# Nanobody mutations at the interface with a Rhizobium DUF2249 protein

The target was a DUF2249 domain-containing protein from Rhizobium.

Target sequence: MTVVEDHILKLDVREIPRVERHPRIFGMLNSLLPDYQLILTVDHDPVPLYYHLEMHYDGMFGWEYLSRGPEIWEVRIRRKKHEGCNCNCGGGH

Starting nanobody, numbered sequentially along the chain: QVQLVESGGGLVQAGGSLRLSCAASGFTSSLDVAAWYRQAPGKEREWVAAILLNDGRTRYADSVKGRFTISRDNAKNTVYLQMNSLKPEDTAVYYCNVLSFRDVLSRDFYWGQGTQVTVSA

This is the structural model for those sequences.
Amino acid sequence: MTVVEDHILKLDVREIPRVERHPRIFGMLNSLLPDYQLILTVDHDPVPLYYHLEMHYDGMFGWEYLSRGPEIWEVRIRRKKHEGCNCNCGGGH
Amino acid sequence: QVQLVESGGGLVQAGGSLRLSCAASGFTSSLDVAAWYRQAPGKEREWVAAILLNDGRTRYADSVKGRFTISRDNAKNTVYLQMNSLKPEDTAVYYCNVLSFRDVLSRDFYWGQGTQVTVSA
């Protein structure tokens, strides 16, 4: 299942300077292919990130808590697969 | 200081309507999203609705779609929840919450005190 293991990116924001966190998080999220996921580790519940993704990305990402603290929070953020893609799959991009 | 004040709760018969308000003050940065949550006795707090304050896009929990409408008045820094066709299952304390996207890892949550909504059969 090596392909499945390649579907998982990890980021521990506790190890990152505060000014770099936003670019690193969105850089990784914007690069996710369908069914790829980012596992984000933080020291609190990142509620603003949840709403940002839900509202600005129009439900493109799934959100699942893997750990709910109190000291270590882990969230799985998965790029959703497009259901029944009938777009220009036979056309150019 | 940041303050959120919910109001508009009360006792209403099933099938009735209520309009909740959430007045926000004391914020030093622009707010990006407002949301309503509710908590019934003995249950976990559940999300009800959210609105982007910039452009008015909305999202609703399935249990309230078609019955509840979230809206905002940015000039008054106020968010509303219009609740129609109320059911006894809607009985809860309703809380509003506002957030800024300036730091998506911010610890700053802004909760109000809540307003009680009771729907009698």

All structures, and all judgments of whether binding rose, fell or held, were computed rather than measured.

## CDR2 and CDR3 side chains

Relative to the starting nanobody, mutating leucine 52 to histidine in CDR2 lowered predicted affinity. The leucine had rested against target Met55, whereas the mutant could not be placed reliably on the target. A rigid, polar ring may have suited the methionine less well.

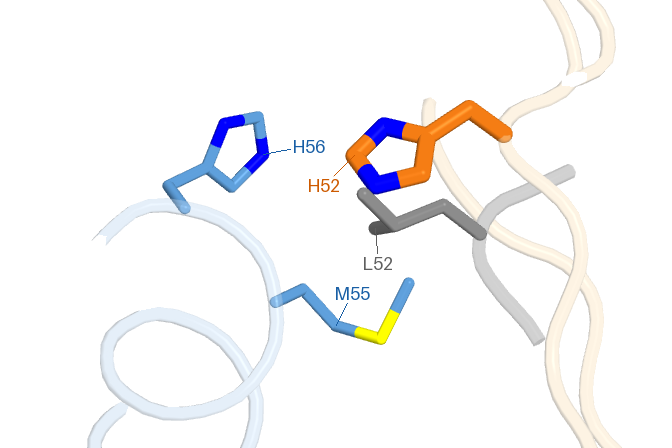
Leucine 52 to histidine near target Met55 and His56, with the old side chain in gray, the new in orange and target residues in blue. Throughout, dashed lines are the polar contacts of just the one model drawn; the description keeps to bonds found in a majority of the models.

Predicted binding worsened with leucine 52 to arginine, leucine 105 to phenylalanine and phenylalanine 109 to tyrosine. In CDR3, Leu105 had contacted target Val13, Arg21 and Ile25, and Phe109 had covered target Val47 and Pro48. The candidate's position was uncertain, and no single mutation could be blamed.

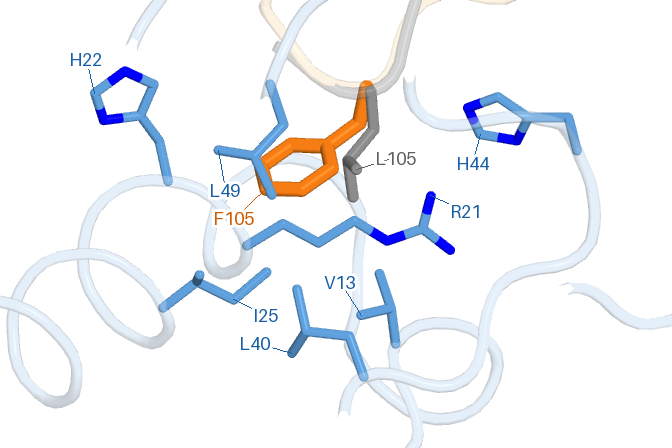
Leucine 105 to phenylalanine among target Val13, Arg21, Ile25 and Leu40.

Three CDR3 mutations, serine 100 to arginine, aspartate 103 to glutamate and leucine 105 to methionine, were together a predicted step backward. Binder Ser100 had made no steady contact, and Asp103 had only grazed target Pro48. Longer side chains may have disturbed the loop, but no dependable complex emerged to show this.

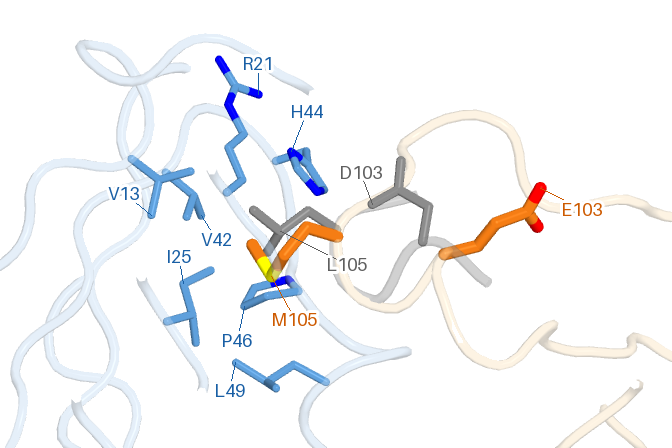
Leucine 105 to methionine and aspartate 103 to glutamate, with target Val13, Arg21, Ile25 and His44.

The candidate with alanine 35 to valine, arginine 57 to glycine and serine 100 to tyrosine was predicted to bind worse and was dropped. Of the original residues, only Arg57 had reached the target, brushing its Met55. These sparse contacts did not explain the loss, and the new binding geometry was unresolved.

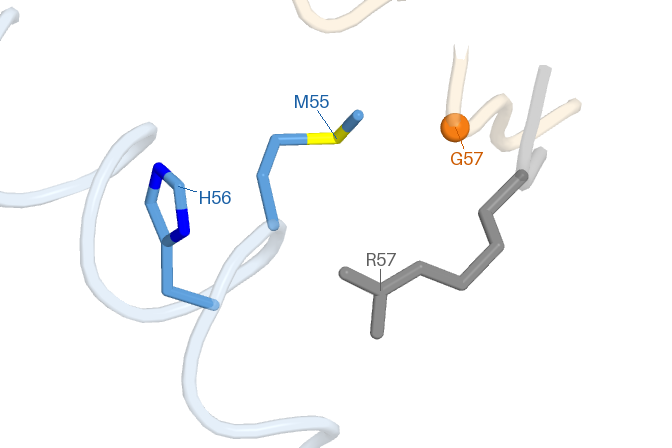
Arginine 57 to glycine beside target Met55 and His56.

## The CDR2 edge and other loop positions

Owing to the mutation of arginine 57 to lysine, the modelled complex strengthened. Where arginine had hardly engaged the target, lysine formed a hydrogen bond to the backbone of target Met55 and a salt bridge with target Asp58. Its compact charged tip probably fitted this site better than the broad guanidinium group. Binder Val104 also gained a backbone hydrogen bond to target His22. This candidate became the best design so far.

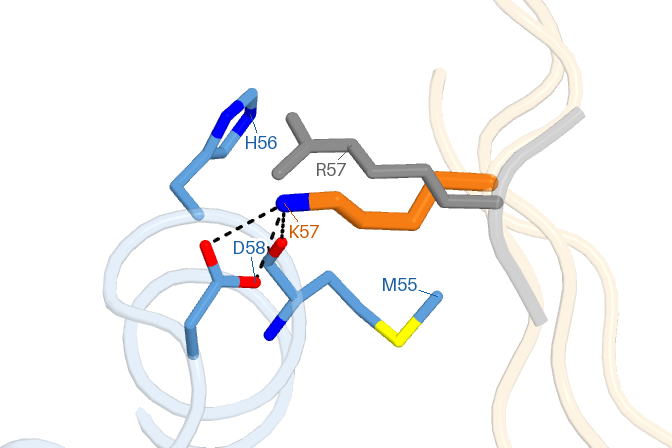
Arginine 57 to lysine with target Met55, His56 and Asp58.

A candidate combining alanine 35 to histidine, leucine 52 to methionine and serine 106 to glycine was expected to bind far less tightly than the Lys57 design. Binder Ala35 had by then come to touch target Tyr51, and Leu52 lay against target Met55 and His56. Histidine may have crowded the tyrosine, or glycine loosened CDR3, but no trustworthy placement was obtained.

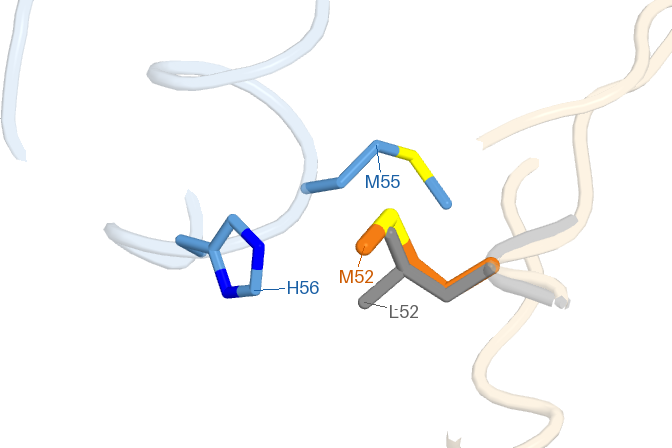
Leucine 52 to methionine, laid onto the earlier design's pose, near target Met55 and His56.

Against the same baseline, alanine 35 to proline, leucine 99 to isoleucine and leucine 105 to proline sharply lowered predicted affinity. Binder Leu99 had contacted target Pro48 and Tyr51, and the backbone of Leu105 had hydrogen-bonded to target His44. The candidate had no well-defined position. Proline restricts the backbone and lacks an amide hydrogen, so either proline could have distorted the binding surface.

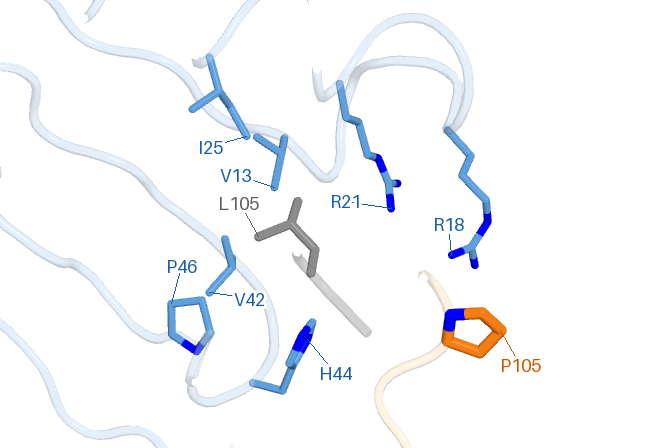
Leucine 105 to proline, laid onto the earlier design's pose, with target Val13, Arg21, Ile25 and His44.

With leucine 52 to aspartate, lysine 57 to arginine and arginine 107 to glycine, predicted binding worsened greatly. These mutations removed the lysine paired with target Asp58 and the arginine paired with target Asp43, and put an acid near target Met55. Poorer charge matching was a plausible cause, although the complex could not be modelled with confidence.

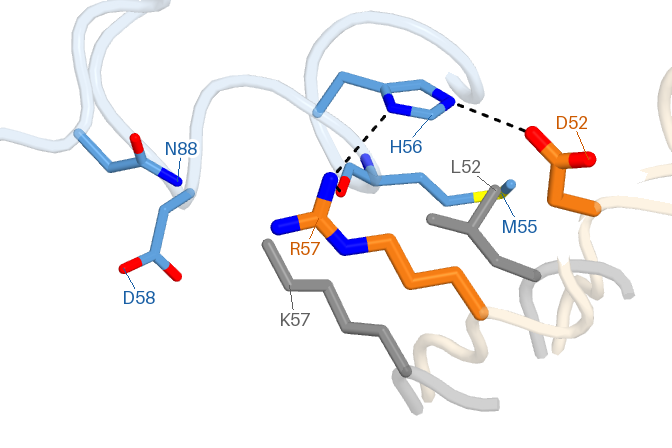
Leucine 52 to aspartate and lysine 57 to arginine near target Met55, His56 and Asp58.

## The CDR3 loop

Leucine 105 to phenylalanine, made alone, was a predicted improvement over the best design so far. The ring kept the contacts with target Val13, Arg21 and Ile25 and also reached Leu40, Val42, Pro46 and Leu49. The backbone hydrogen bond to target His44 persisted, and binder Val104 gained contact with target Pro48. Phenylalanine apparently filled this largely hydrophobic pocket more completely, a benefit not seen in the earlier triple mutant. It was carried forward with Lys57.

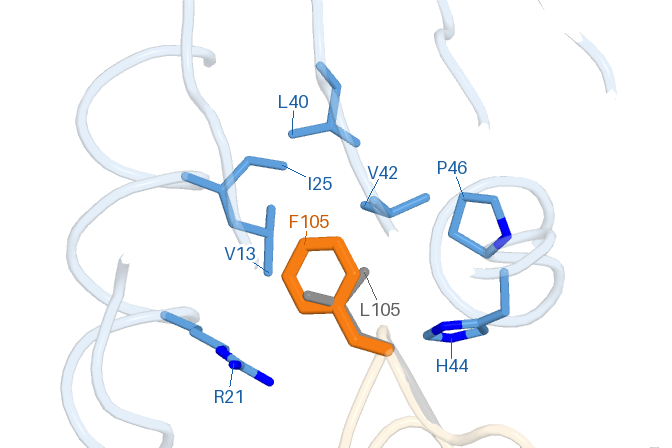
Leucine 105 to phenylalanine among target Val13, Arg21, Ile25, Leu40 and Val42.

The phenylalanine 109 to tyrosine candidate showed no predicted gain or loss and was not adopted. The ring still lay against target Val47, and tyrosine added a hydrogen bond to the backbone of target Asp45. That bond may only have repaid the cost of taking the hydroxyl out of water.

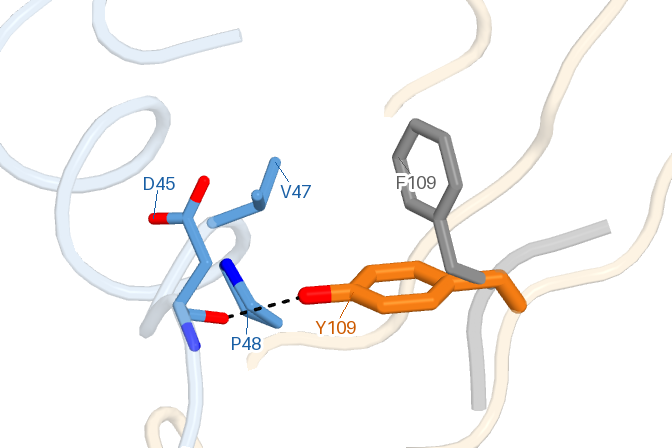
Phenylalanine 109 to tyrosine with target Asp45, Val47 and Pro48.

With serine 30 to glycine, phenylalanine 101 to leucine and phenylalanine 109 to tyrosine, the modelled complex stayed about as strong as before. Binder position 30, in CDR1, made no steady contact in either form. Leu101 kept target Tyr51 and His52 but exchanged His56 for Pro48, which Tyr109 also touched. Binder Tyr37 gained contact with target Tyr51, while Phe105 lost target Pro46. The shifts seemed to balance, and the mutations were set aside.

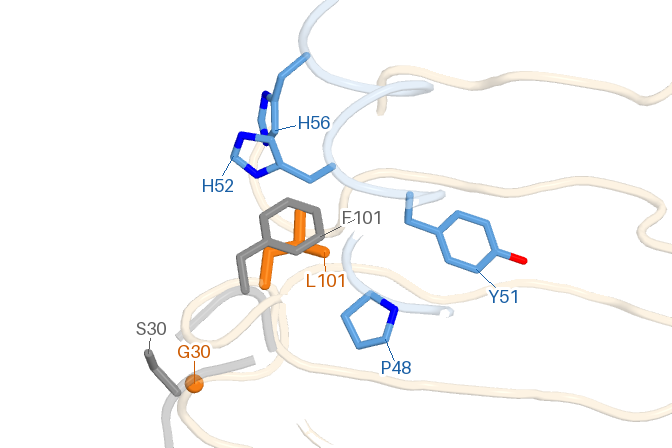
Phenylalanine 101 to leucine and serine 30 to glycine, with target Pro48, Tyr51, His52 and His56.

The serine 100 to glycine candidate was expected to bind far less tightly than the best design so far. Serine had only skimmed target Pro48, yet the mutant found no reliable position, so direct contacts did not explain the loss. Ser100 may have supported a CDR3 shape that flexible glycine could not maintain.

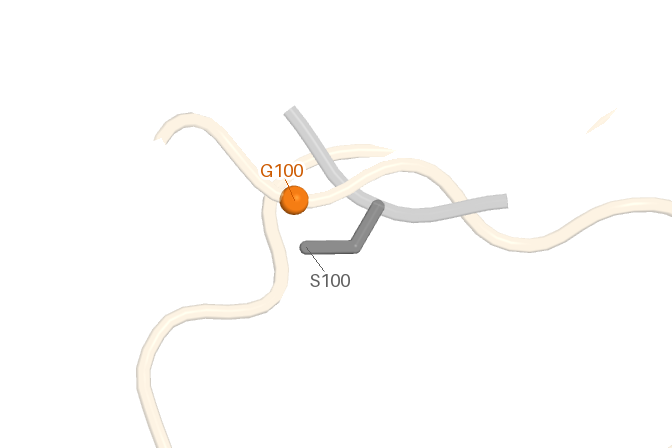
Serine 100 to glycine, with no target residue close enough to be drawn.

Compared with the best design so far, valine 33 to threonine, leucine 99 to tyrosine and phenylalanine 101 to leucine greatly lowered predicted affinity. All three original residues had touched target Tyr51, and the new arrangement was uncertain. Because Leu101 had been tolerated earlier, the added polarity at 33 or bulk at 99 seemed the likelier cause.

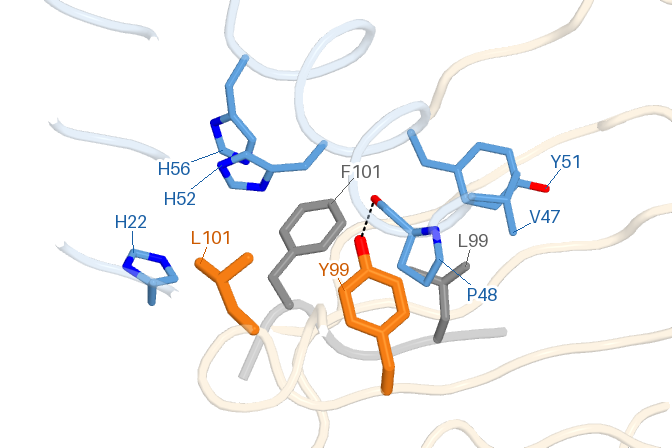
Phenylalanine 101 to leucine and leucine 99 to tyrosine near target Pro48, Tyr51 and His52.

Predicted binding fell steeply with aspartate 103 to serine, serine 106 to arginine and phenylalanine 109 to glutamine. In the best design so far, Asp103 formed a salt bridge with target Arg18, Ser106 lightly touched target His44 and Pro48, and Phe109 covered target Val47. Losing the acid or the ring, or adding bulk at 106, could each have contributed; no credible complex was available to distinguish them.

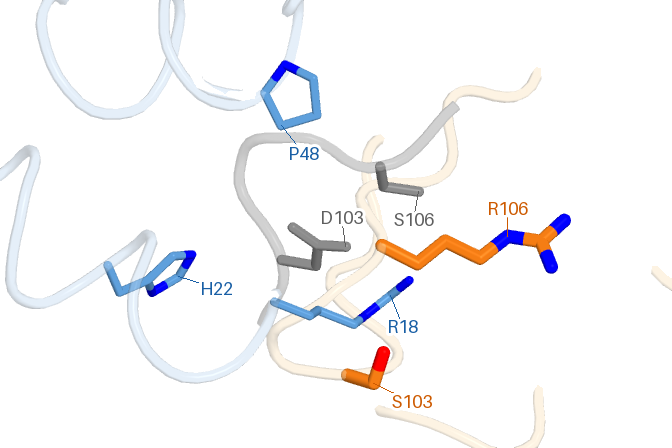
Aspartate 103 to serine and serine 106 to arginine, laid onto the earlier design's pose, with target Arg18, His22 and Pro48.

## The surface around target Tyr51 and Met55

Asparagine 97 to isoleucine, leucine 99 to alanine and phenylalanine 109 to tyrosine together gave a predicted improvement. Ile97 reached target Tyr51, which asparagine had not steadily contacted, while Ala99 gave up that residue and kept target Pro48. Tyr109 hydrogen-bonded to the target Asp45 backbone and lay against Val47 and Pro48. Binder Arg59 gained contact with target Asp58, although Tyr37 lost a hydrogen bond to target Tyr51 and Phe105 lost target Pro46. Since Tyr109 alone had been neutral, repacking around the target tyrosine may have mattered. All three mutations were carried forward.

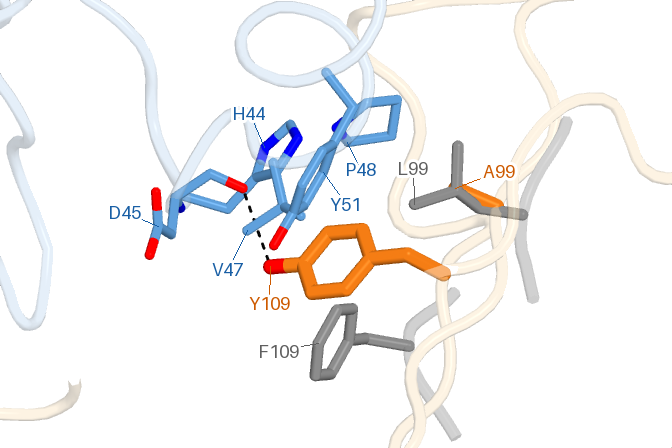
Phenylalanine 109 to tyrosine and leucine 99 to alanine with target Asp45, Val47, Pro48 and Tyr51.

The candidate with alanine 35 to glutamate, leucine 52 to glutamate and phenylalanine 105 to leucine was predicted to bind far worse and was discarded. It put acids where nonpolar residues had met target Tyr51 and Met55, and it withdrew the ring from the hydrophobic pocket. Any of these could have been costly, but the candidate's placement was too uncertain to tell.

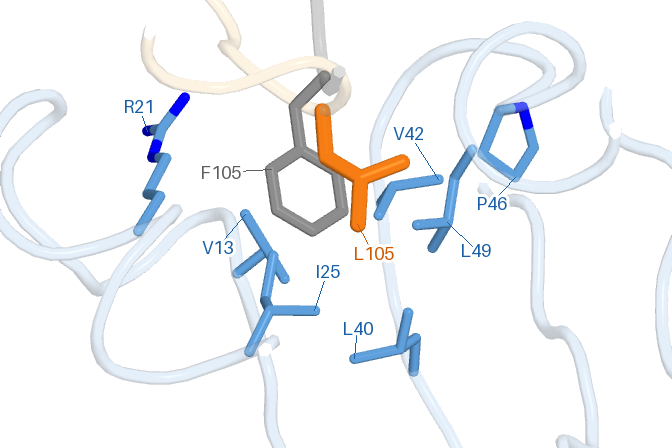
Phenylalanine 105 to leucine among target Val13, Ile25, Leu40, Val42 and Leu49.

With leucine 52 to arginine, isoleucine 97 to asparagine and phenylalanine 101 to leucine, the modelled complex strengthened. Arg52 kept contact with target Met55 but not His56, and Leu101 traded target His52 and His56 for Pro48 while retaining Tyr51. The restored Asn97 and framework Tyr37 both touched and hydrogen-bonded to target Tyr51, and framework Glu44 met target Arg68. Binder Ala50 lost target Tyr51 and Met55, and Ala99 lost target Pro48.

Polar partners for the target tyrosine may have helped, though no mutation was isolated. The presence of Arg52 showed that this position need not be strictly nonpolar. This candidate became the best design so far.

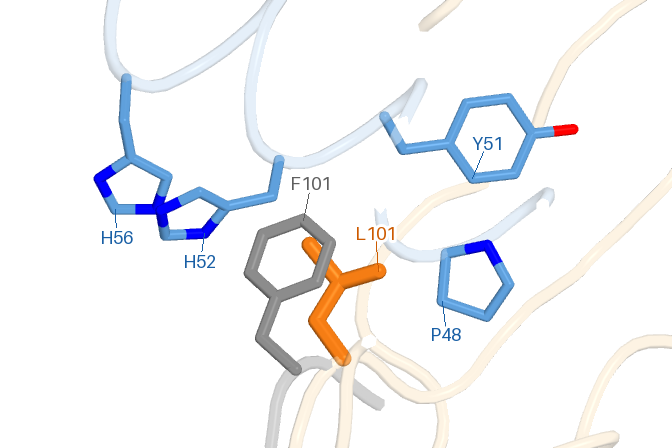
Phenylalanine 101 to leucine with target Pro48, Tyr51, His52 and His56.

## CDR3 at the target's Asp43 loop

The arginine 107 to tyrosine candidate was expected to bind far less tightly than the best design so far. Arginine had formed a salt bridge with target Asp43, hydrogen-bonded to its backbone and lain against His44. Tyrosine kept none of these and touched target His22 instead. Binder Arg52 gained a hydrogen bond to target His56, but Arg59 lost one to the target Asp58 backbone and Phe105 lost target Leu40. A neutral ring apparently could not replace the charged anchor, and Arg107 was retained.

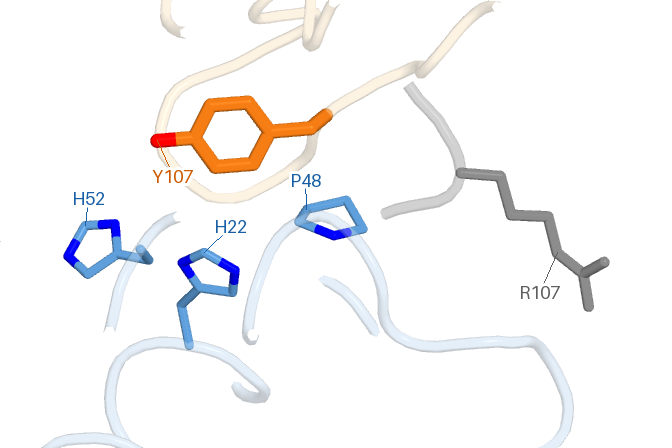
Arginine 107 to tyrosine, with the old binder laid onto the new pose, near target His22, Pro48 and His52.

## The whole interface

The best design overall differed from the start at Arg52, Lys57, Ala99, Leu101, Phe105 and Tyr109. It was predicted to bind far better, with a confidently modelled interface.

Final sequence: QVQLVESGGGLVQAGGSLRLSCAASGFTSSLDVAAWYRQAPGKEREWVAAIRLNDGKTRYADSVKGRFTISRDNAKNTVYLQMNSLKPEDTAVYYCNVASLRDVFSRDYYWGQGTQVTVSA

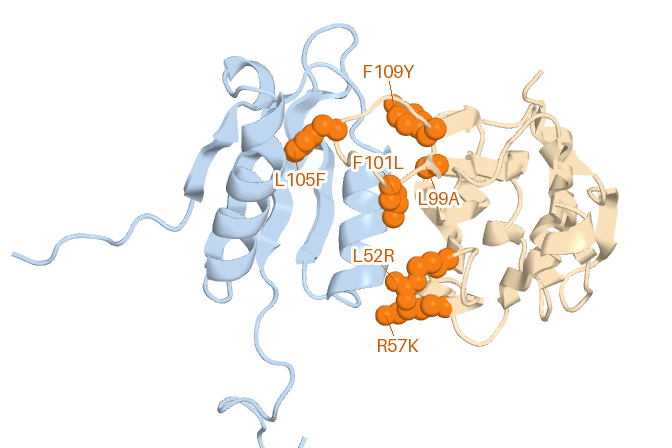
The final complex, with the target in pale blue, the binder in pale orange and side chains that differ from the start as orange spheres.

The predictions favored a large aromatic residue at binder position 105, filling the pocket formed by target Val13, Ile25, Leu40 and Val42. Next to it, Val104 supplied nonpolar contact with target Phe26 and Leu49, and the CDR3 backbone hydrogen-bonded to target His22, His44 and Leu49. At 109, either phenylalanine or tyrosine served to cover target Val47.

They also favored positive charges facing the target's acids. Single mutations supported arginine at 107 for Asp43 and lysine at 57 for Asp58, while binder Arg59 paired with Glu54. Target Tyr51 was best accommodated by small or moderate nonpolar residues at binder positions 33, 35, 99 and 101, with hydrogen bonds from Tyr37 and Asn97. Leucine or, in the final context, arginine at 52 could cover target Met55.

The clearest changes to avoid, each predicted to be harmful alone, were glycine at 100, tyrosine at 107 and histidine at 52. Prolines at 35 and 105, acids at 35 and 52, and larger residues at 35 or 99 appeared only in unfavorable combinations, so the evidence against them was less direct.